# Tuning a nanobody against a Streptomyces RICIN domain-containing protein

The target, a RICIN domain-containing protein from Streptomyces: MPAVLAGGVYRLICAQSGKALDNGNIGNDGSPIIQSTANGGSPQQWTVTDLGHGYYKLVCVRSGEALDDNNSTSDSGVMVQKTDNGSHQQQWAVTALGNGAFRIINRHSGKALDNANNGADNTQVIQWTPNGGAPQQWNMTKVG

The starting nanobody, numbered sequentially rather than by an antibody scheme: EVQLVESGGGLVQAGGSLRLSCVASGIDVSRVLIAWYRQPPGNERDWVATIFRGNTNYADSVKGRFTVSRDNAKNTLYLQMNSLEPEDTATYYCWDNRNNIWGQGTLVTVSS

All structures here are computed, and each change in binding reflects how a prediction rates that variant's interface, not a measurement.

## CDR2 and CDR3 at the target's strands

What does T50P do in CDR2, where the binder's threonine lies against target Q124 and hydrogen-bonds to it?

The modelled interface deteriorates sharply, and the starting design remains the current lead. The variant has no reliable placement on the target. Proline lacks the hydroxyl and constrains the backbone, and either could be responsible.

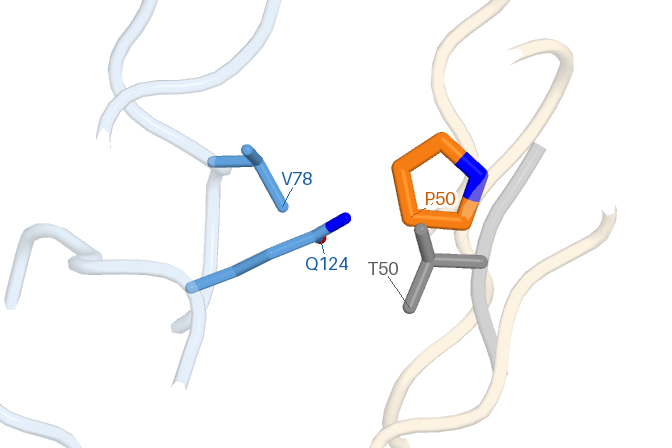
T50P beside target V78 and Q124, with the old side chain gray, the new one orange and target residues blue. Here and below, any dashes link polar atoms that lie close in one sampled model; the text follows the consensus of the predictions, so the two can differ.

What if N57Q and N97Q lengthen two amides? Binder N57 in CDR2 hydrogen-bonds to the target backbone at S76 and V78 and rests on G77 and V78, while binder N97 in CDR3 bonds to the backbone of target D121 and N122.

This variant is predicted to bind more weakly and is dropped. Its contacts are uncertain. A longer side chain may overshoot its backbone partners, but the trial does not separate the mutations.

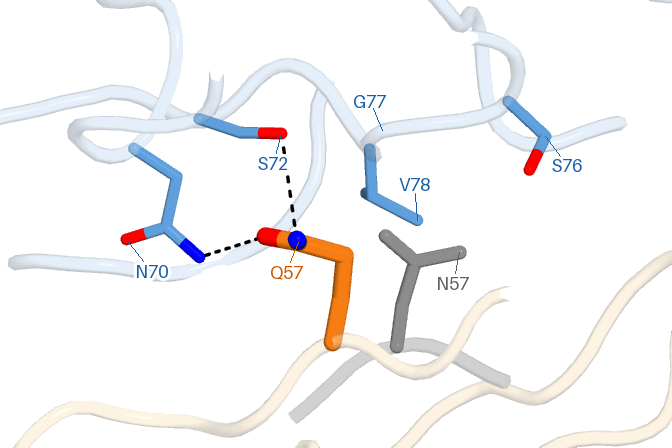
N57Q with target S76, G77 and V78.

How do F52W and N97R fare, when binder F52 in CDR2 only grazes target A116 and N118, and binder N97 holds the target backbone at D121 and N122?

Predicted binding is far weaker, so neither is kept. No dependable pose emerges. Both replacements are larger, which makes crowding at either site plausible.

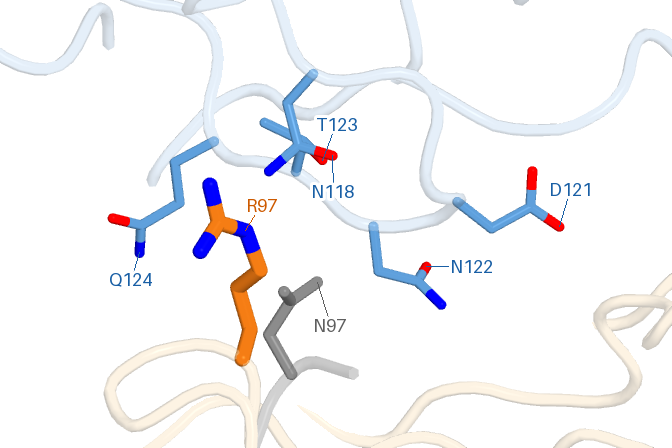
N97R near target N118 and D121 through Q124.

What follows from W95M, which replaces a CDR3 tryptophan resting against target N122?

The modelled interface deteriorates, and tryptophan stays. The variant cannot be placed with confidence. Flexible methionine may be a poor substitute for the broad ring, either against the target or in supporting CDR3.

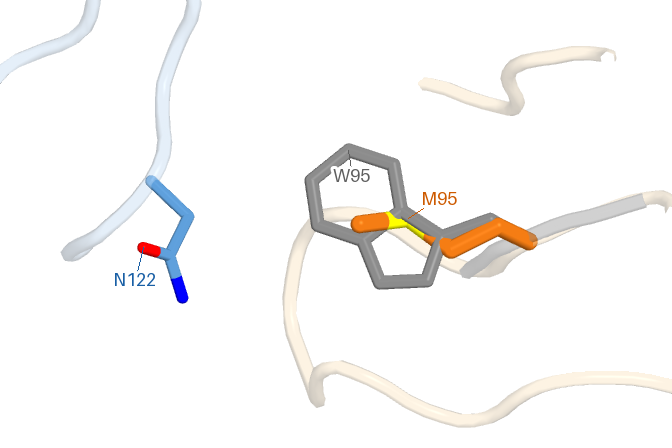
W95M laid onto the earlier design's pose, beside target N122.

And T50F, which puts a ring in place of the threonine bonded to target Q124?

The nanobody is predicted to bind much more weakly, so the current lead stands. Again the pose is unresolved. Phenylalanine and proline both lack a hydroxyl, suggesting that this site suits a small side chain able to hydrogen-bond.

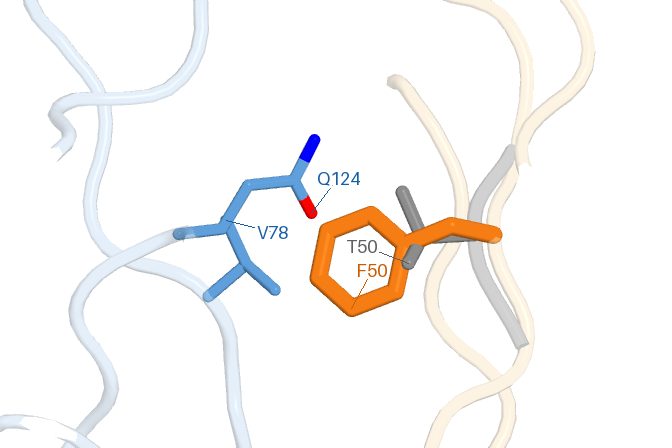
T50F overlaid on the earlier design's pose, with target V78 and Q124.

## CDR2 around target S76 and A116

What happens when F52I and N55H come together in CDR2? Binder F52 brushes target A116 and N118, and binder N55 sits against target S76 and hydrogen-bonds to it.

The modelled interface improves, and this variant becomes the current lead. Binder I52 lightly touches target S76, A116 and I126, while H55 stays against S76 without the hydrogen bond. Elsewhere, binder Y37 gains a bond to target Q124, and binder T50 and R53 settle against target V78 and A116, respectively. The pair may let the whole surface seat more closely, though neither mutation can be credited alone.

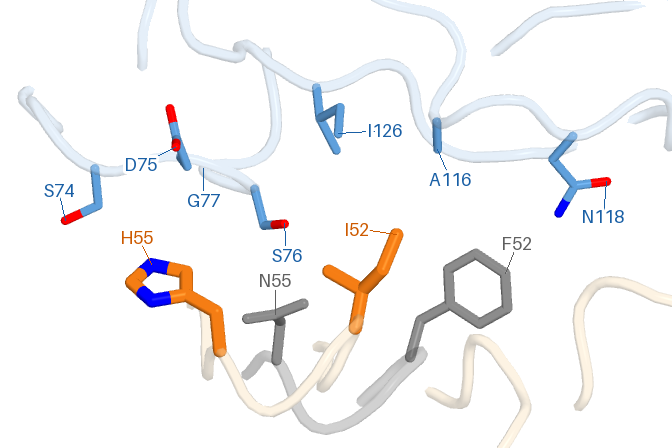
F52I and N55H among target S74, S76, A116 and I126.

What comes of pairing I52F with N57Q, changing the isoleucine that skims target S76, A116 and I126 and the asparagine bonded to the target backbone at S76 and V78?

Much weaker binding is predicted, and both are discarded. There is no trustworthy pose to inspect, but added bulk at either position could keep CDR2 away from the target's S76 loop.

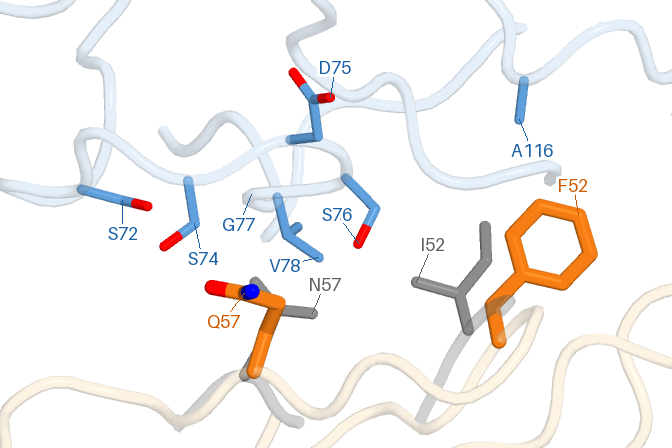
I52F and N57Q with target S76, G77, V78 and A116.

How does CDR2 respond to R53L and Y58H? Binder R53 bonds to the backbone of target A116 and lies against A116 and W128, while binder Y58 bonds to target N70 through its own backbone.

Predicted binding is about the same, and the current lead is retained. Binder L53 keeps the contact with target W128 but not A116, and H58 keeps the backbone bond. Binder L33 gains contact with target T123 as binder T50 loses target V78. Leucine may supply enough of the nonpolar surface that arginine offers the tryptophan ring.

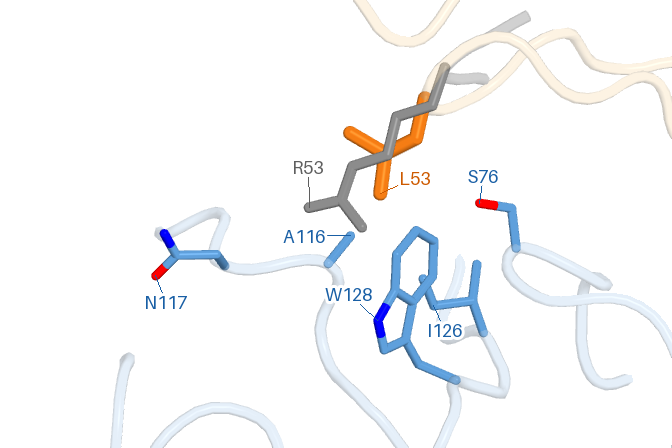
R53L near target A116, N117 and W128.

What about I52L, which moves the branch in a side chain lightly touching target S76, A116 and I126?

The modelled interface deteriorates greatly, so isoleucine stays. Leucine grazes the same residues, while binder L33 loses its contact with target Q124. These small differences do not explain so large an effect.

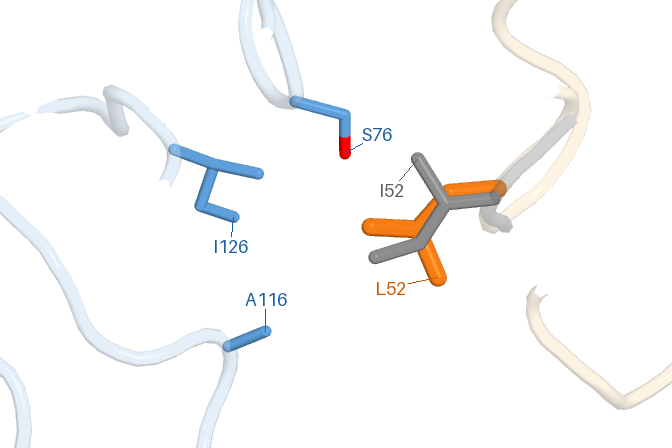
I52L beside target S76, A116 and I126.

What does Y58L do at a position whose backbone bonds to target N70?

It leaves the modelled interface essentially unchanged and is not carried forward. The bond persists, as it does with histidine, probably because it asks nothing specific of the side chain.

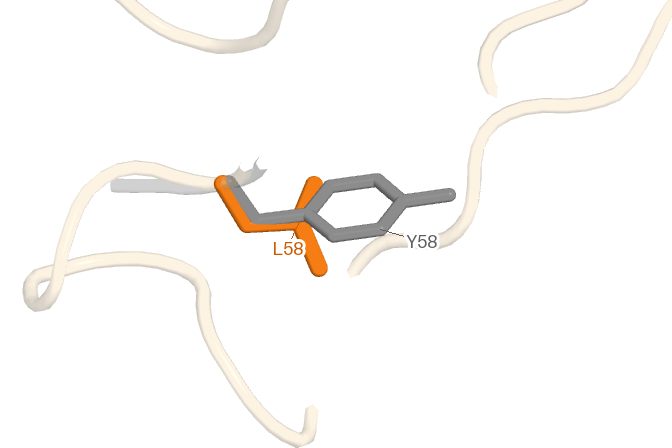
Y58L, with no target residue close enough to be drawn.

How do N57H and R98G fare together? Binder N57 bonds to the target backbone at S76 and V78, and R98 in CDR3 just reaches target A120.

The pair is predicted to bind far more weakly and is set aside. Its position on the target is uncertain. Histidine may fit poorly against that backbone, or glycine may loosen CDR3.

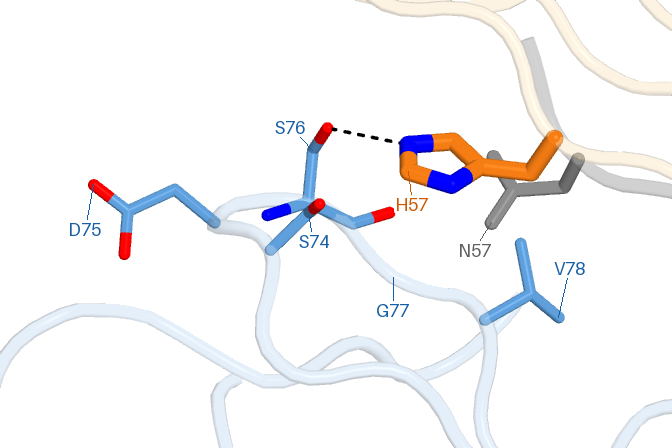
N57H alongside target S74 through V78.

What if R53P replaces the arginine lying on target A116 and W128, while Y58K changes the residue whose backbone meets target N70?

The modelled interface deteriorates steeply, leaving the current lead in place. No convincing pose is found. Since both positions tolerate other replacements, proline's rigidity or lysine's charge could be the cause.

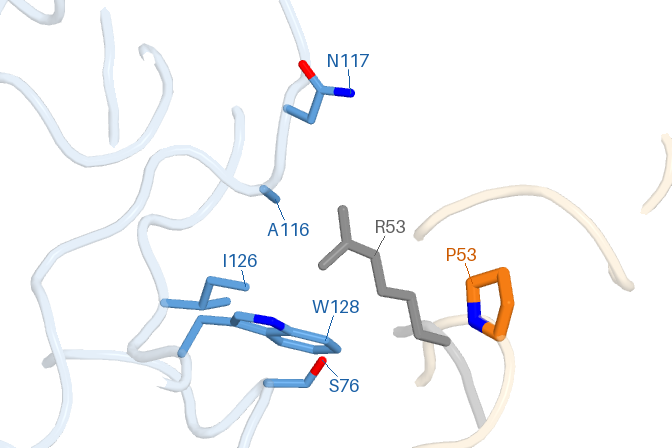
R53P laid onto the earlier design's pose, near target A116 and W128.

## The CDRs around target N118, Q124 and V78

What is the effect of L33F with N57R? Binder L33 in CDR1 leans on target Q124, and binder N57 lies along target S76 to V78.

Predicted binding weakens greatly, and neither mutation is kept. The new contacts cannot be read reliably. Arginine may be too long for position 57, although the ring at 33 could also interfere.

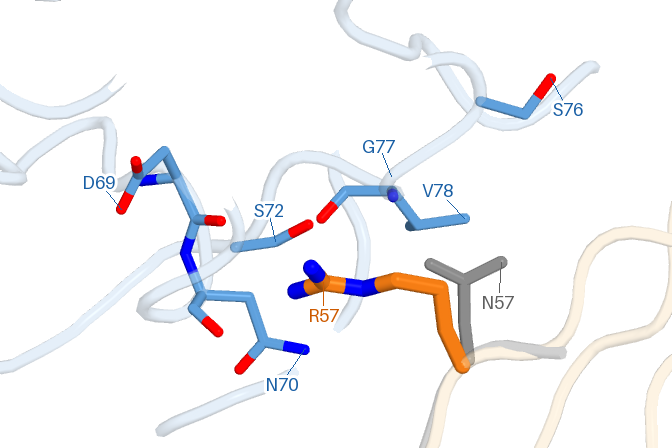
N57R overlaid on the earlier design's pose, with target N70, S76 and V78.

What do two glutamines, L33Q and N97Q, bring? In the current lead, L33 touches target Q124, while N97 bonds to target N118, T123 and the backbone of D121 and N122, and also rests on T123.

The variant is predicted to bind more tightly and becomes the current lead. Binder Q33 now bonds to target N118. Binder Q97 lies against target T123 and Q124, bonding to the latter's side chain and backbone. Binder H55 and R98 also gain contact with target S74 and N118, respectively. The glutamines seem to share out this polar patch, where amides can both donate and accept hydrogen bonds. N97Q also appears in an earlier losing pair, so its own contribution is unclear.

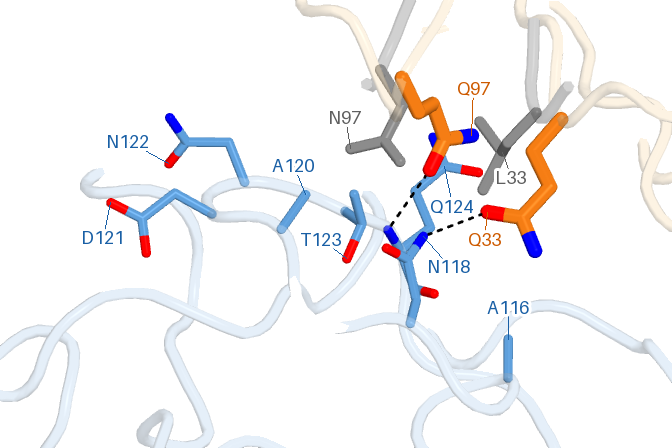
L33Q and N97Q with target N118, T123 and Q124.

What happens with H55G and Q97N, which remove the ring resting on target S74 and S76 and shorten the amide bonded to target Q124?

The modelled interface holds about level, and the current lead keeps H55 and Q97. Binder G55 only brushes target S76, while N97 bonds to target T123 and the backbone of N122. Binder Q33 switches from target N118 to T123 and Q124, and binder T50 and I52 lose their packing against target V78 and S76. Rearranged polar contacts may offset the losses.

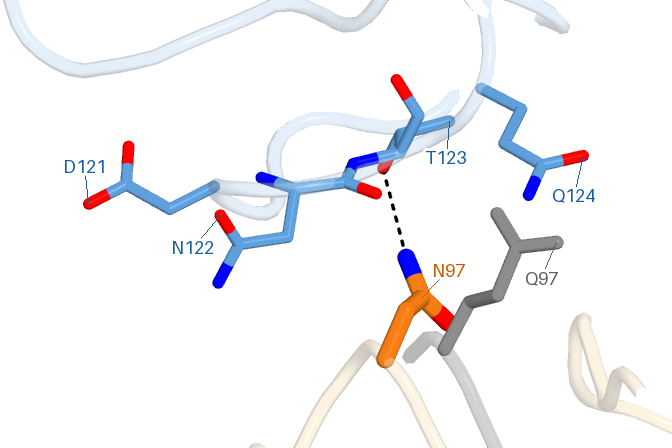
Q97N beside target D121 through Q124.

How do I52F and R98K play out, now that binder I52 sits against target S76 and binder R98 against target N118?

A large deterioration of the modelled interface follows, and both are dropped. Binder F52 merely skims target S76 and A116, and K98 rests on target A120. Binder Q33 trades target N118 for Q124, and binder Q97 gains target N122, but binder T50 and R53 lose target V78 and W128. The ring may unseat CDR2, as the other aromatic variants at 52 suggest, though lysine could contribute.

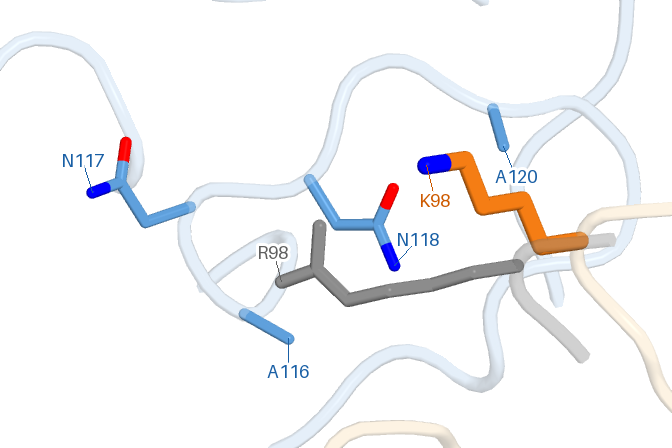
R98K near target A116, N118 and A120.

What does N57S do, shortening the residue that bonds to the target backbone at S76 and V78 and touches G77 and V78?

Tighter binding is predicted, making this the current lead. Serine keeps the backbone bond and packing at target V78. The backbone of binder I52 now bonds to target S76, binder Q33 to the backbone of target A116, and binder K63 to target N70. Binder D46 loses its bond to target N28, and binder W95 and R98 their packing against target N122 and N118. A smaller residue probably lets CDR2 settle closer, consistent with the losses in every pair carrying a larger one here.

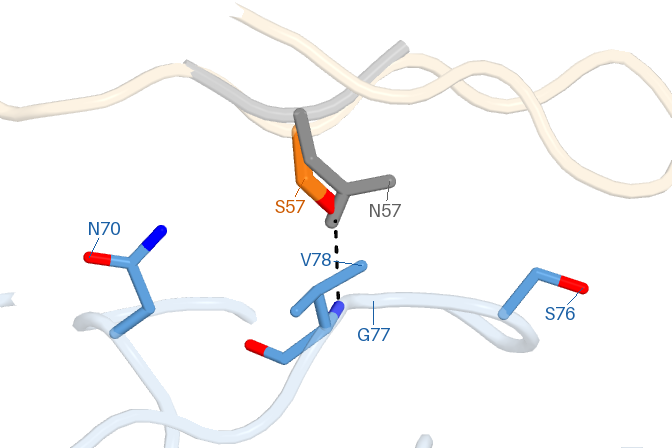
N57S with target N70, S76, G77 and V78.

## The whole interface

The best design overall carries L33Q, F52I, N55H, N57S and N97Q, and is predicted to bind far more tightly than the start, with a confidently modelled interface: EVQLVESGGGLVQAGGSLRLSCVASGIDVSRVQIAWYRQPPGNERDWVATIIRGHTSYADSVKGRFTVSRDNAKNTLYLQMNSLEPEDTATYYCWDQRNNIWGQGTLVTVSS

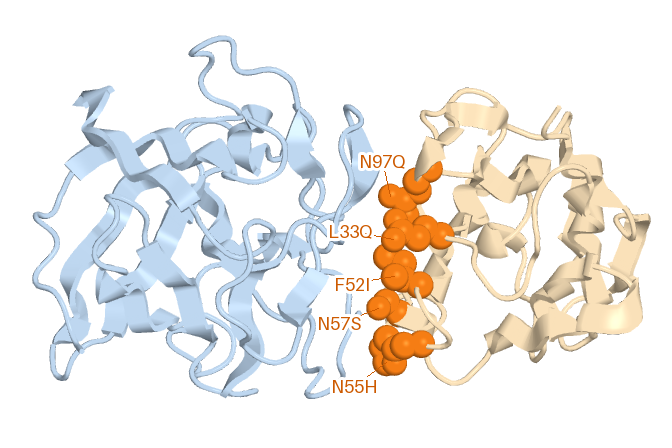
The final complex, with the target pale blue, the binder pale orange and side chains that differ from the start as orange spheres.

What does this target want from a binder?

The predictions favor a compact CDR2 against target S76, V78 and Q124: threonine at binder position 50, isoleucine at 52 and a small hydrogen-bonding serine at 57. They also favor amides at binder positions 33 and 97, introduced as a glutamine pair, facing target N118 and Q124. Binder R53 covers target W128, a role leucine may also fill, and binder R98 bonds to target N118 and the A116 backbone.

The framework contributes too, though no trial tests it. Binder Y37 bonds to target Q124, binder W47 covers target P32, V78 and V80, and binder D60 forms a salt bridge with target K82, which also lies near the like charge of binder K63.

Binder position 58, and perhaps 55, looks tolerant. The predictions argue against proline or phenylalanine at 50, leucine at 52 and methionine at 95. On the less direct evidence of paired mutations, they also disfavor aromatic rings at 52, proline at 53 and side chains larger than asparagine at 57.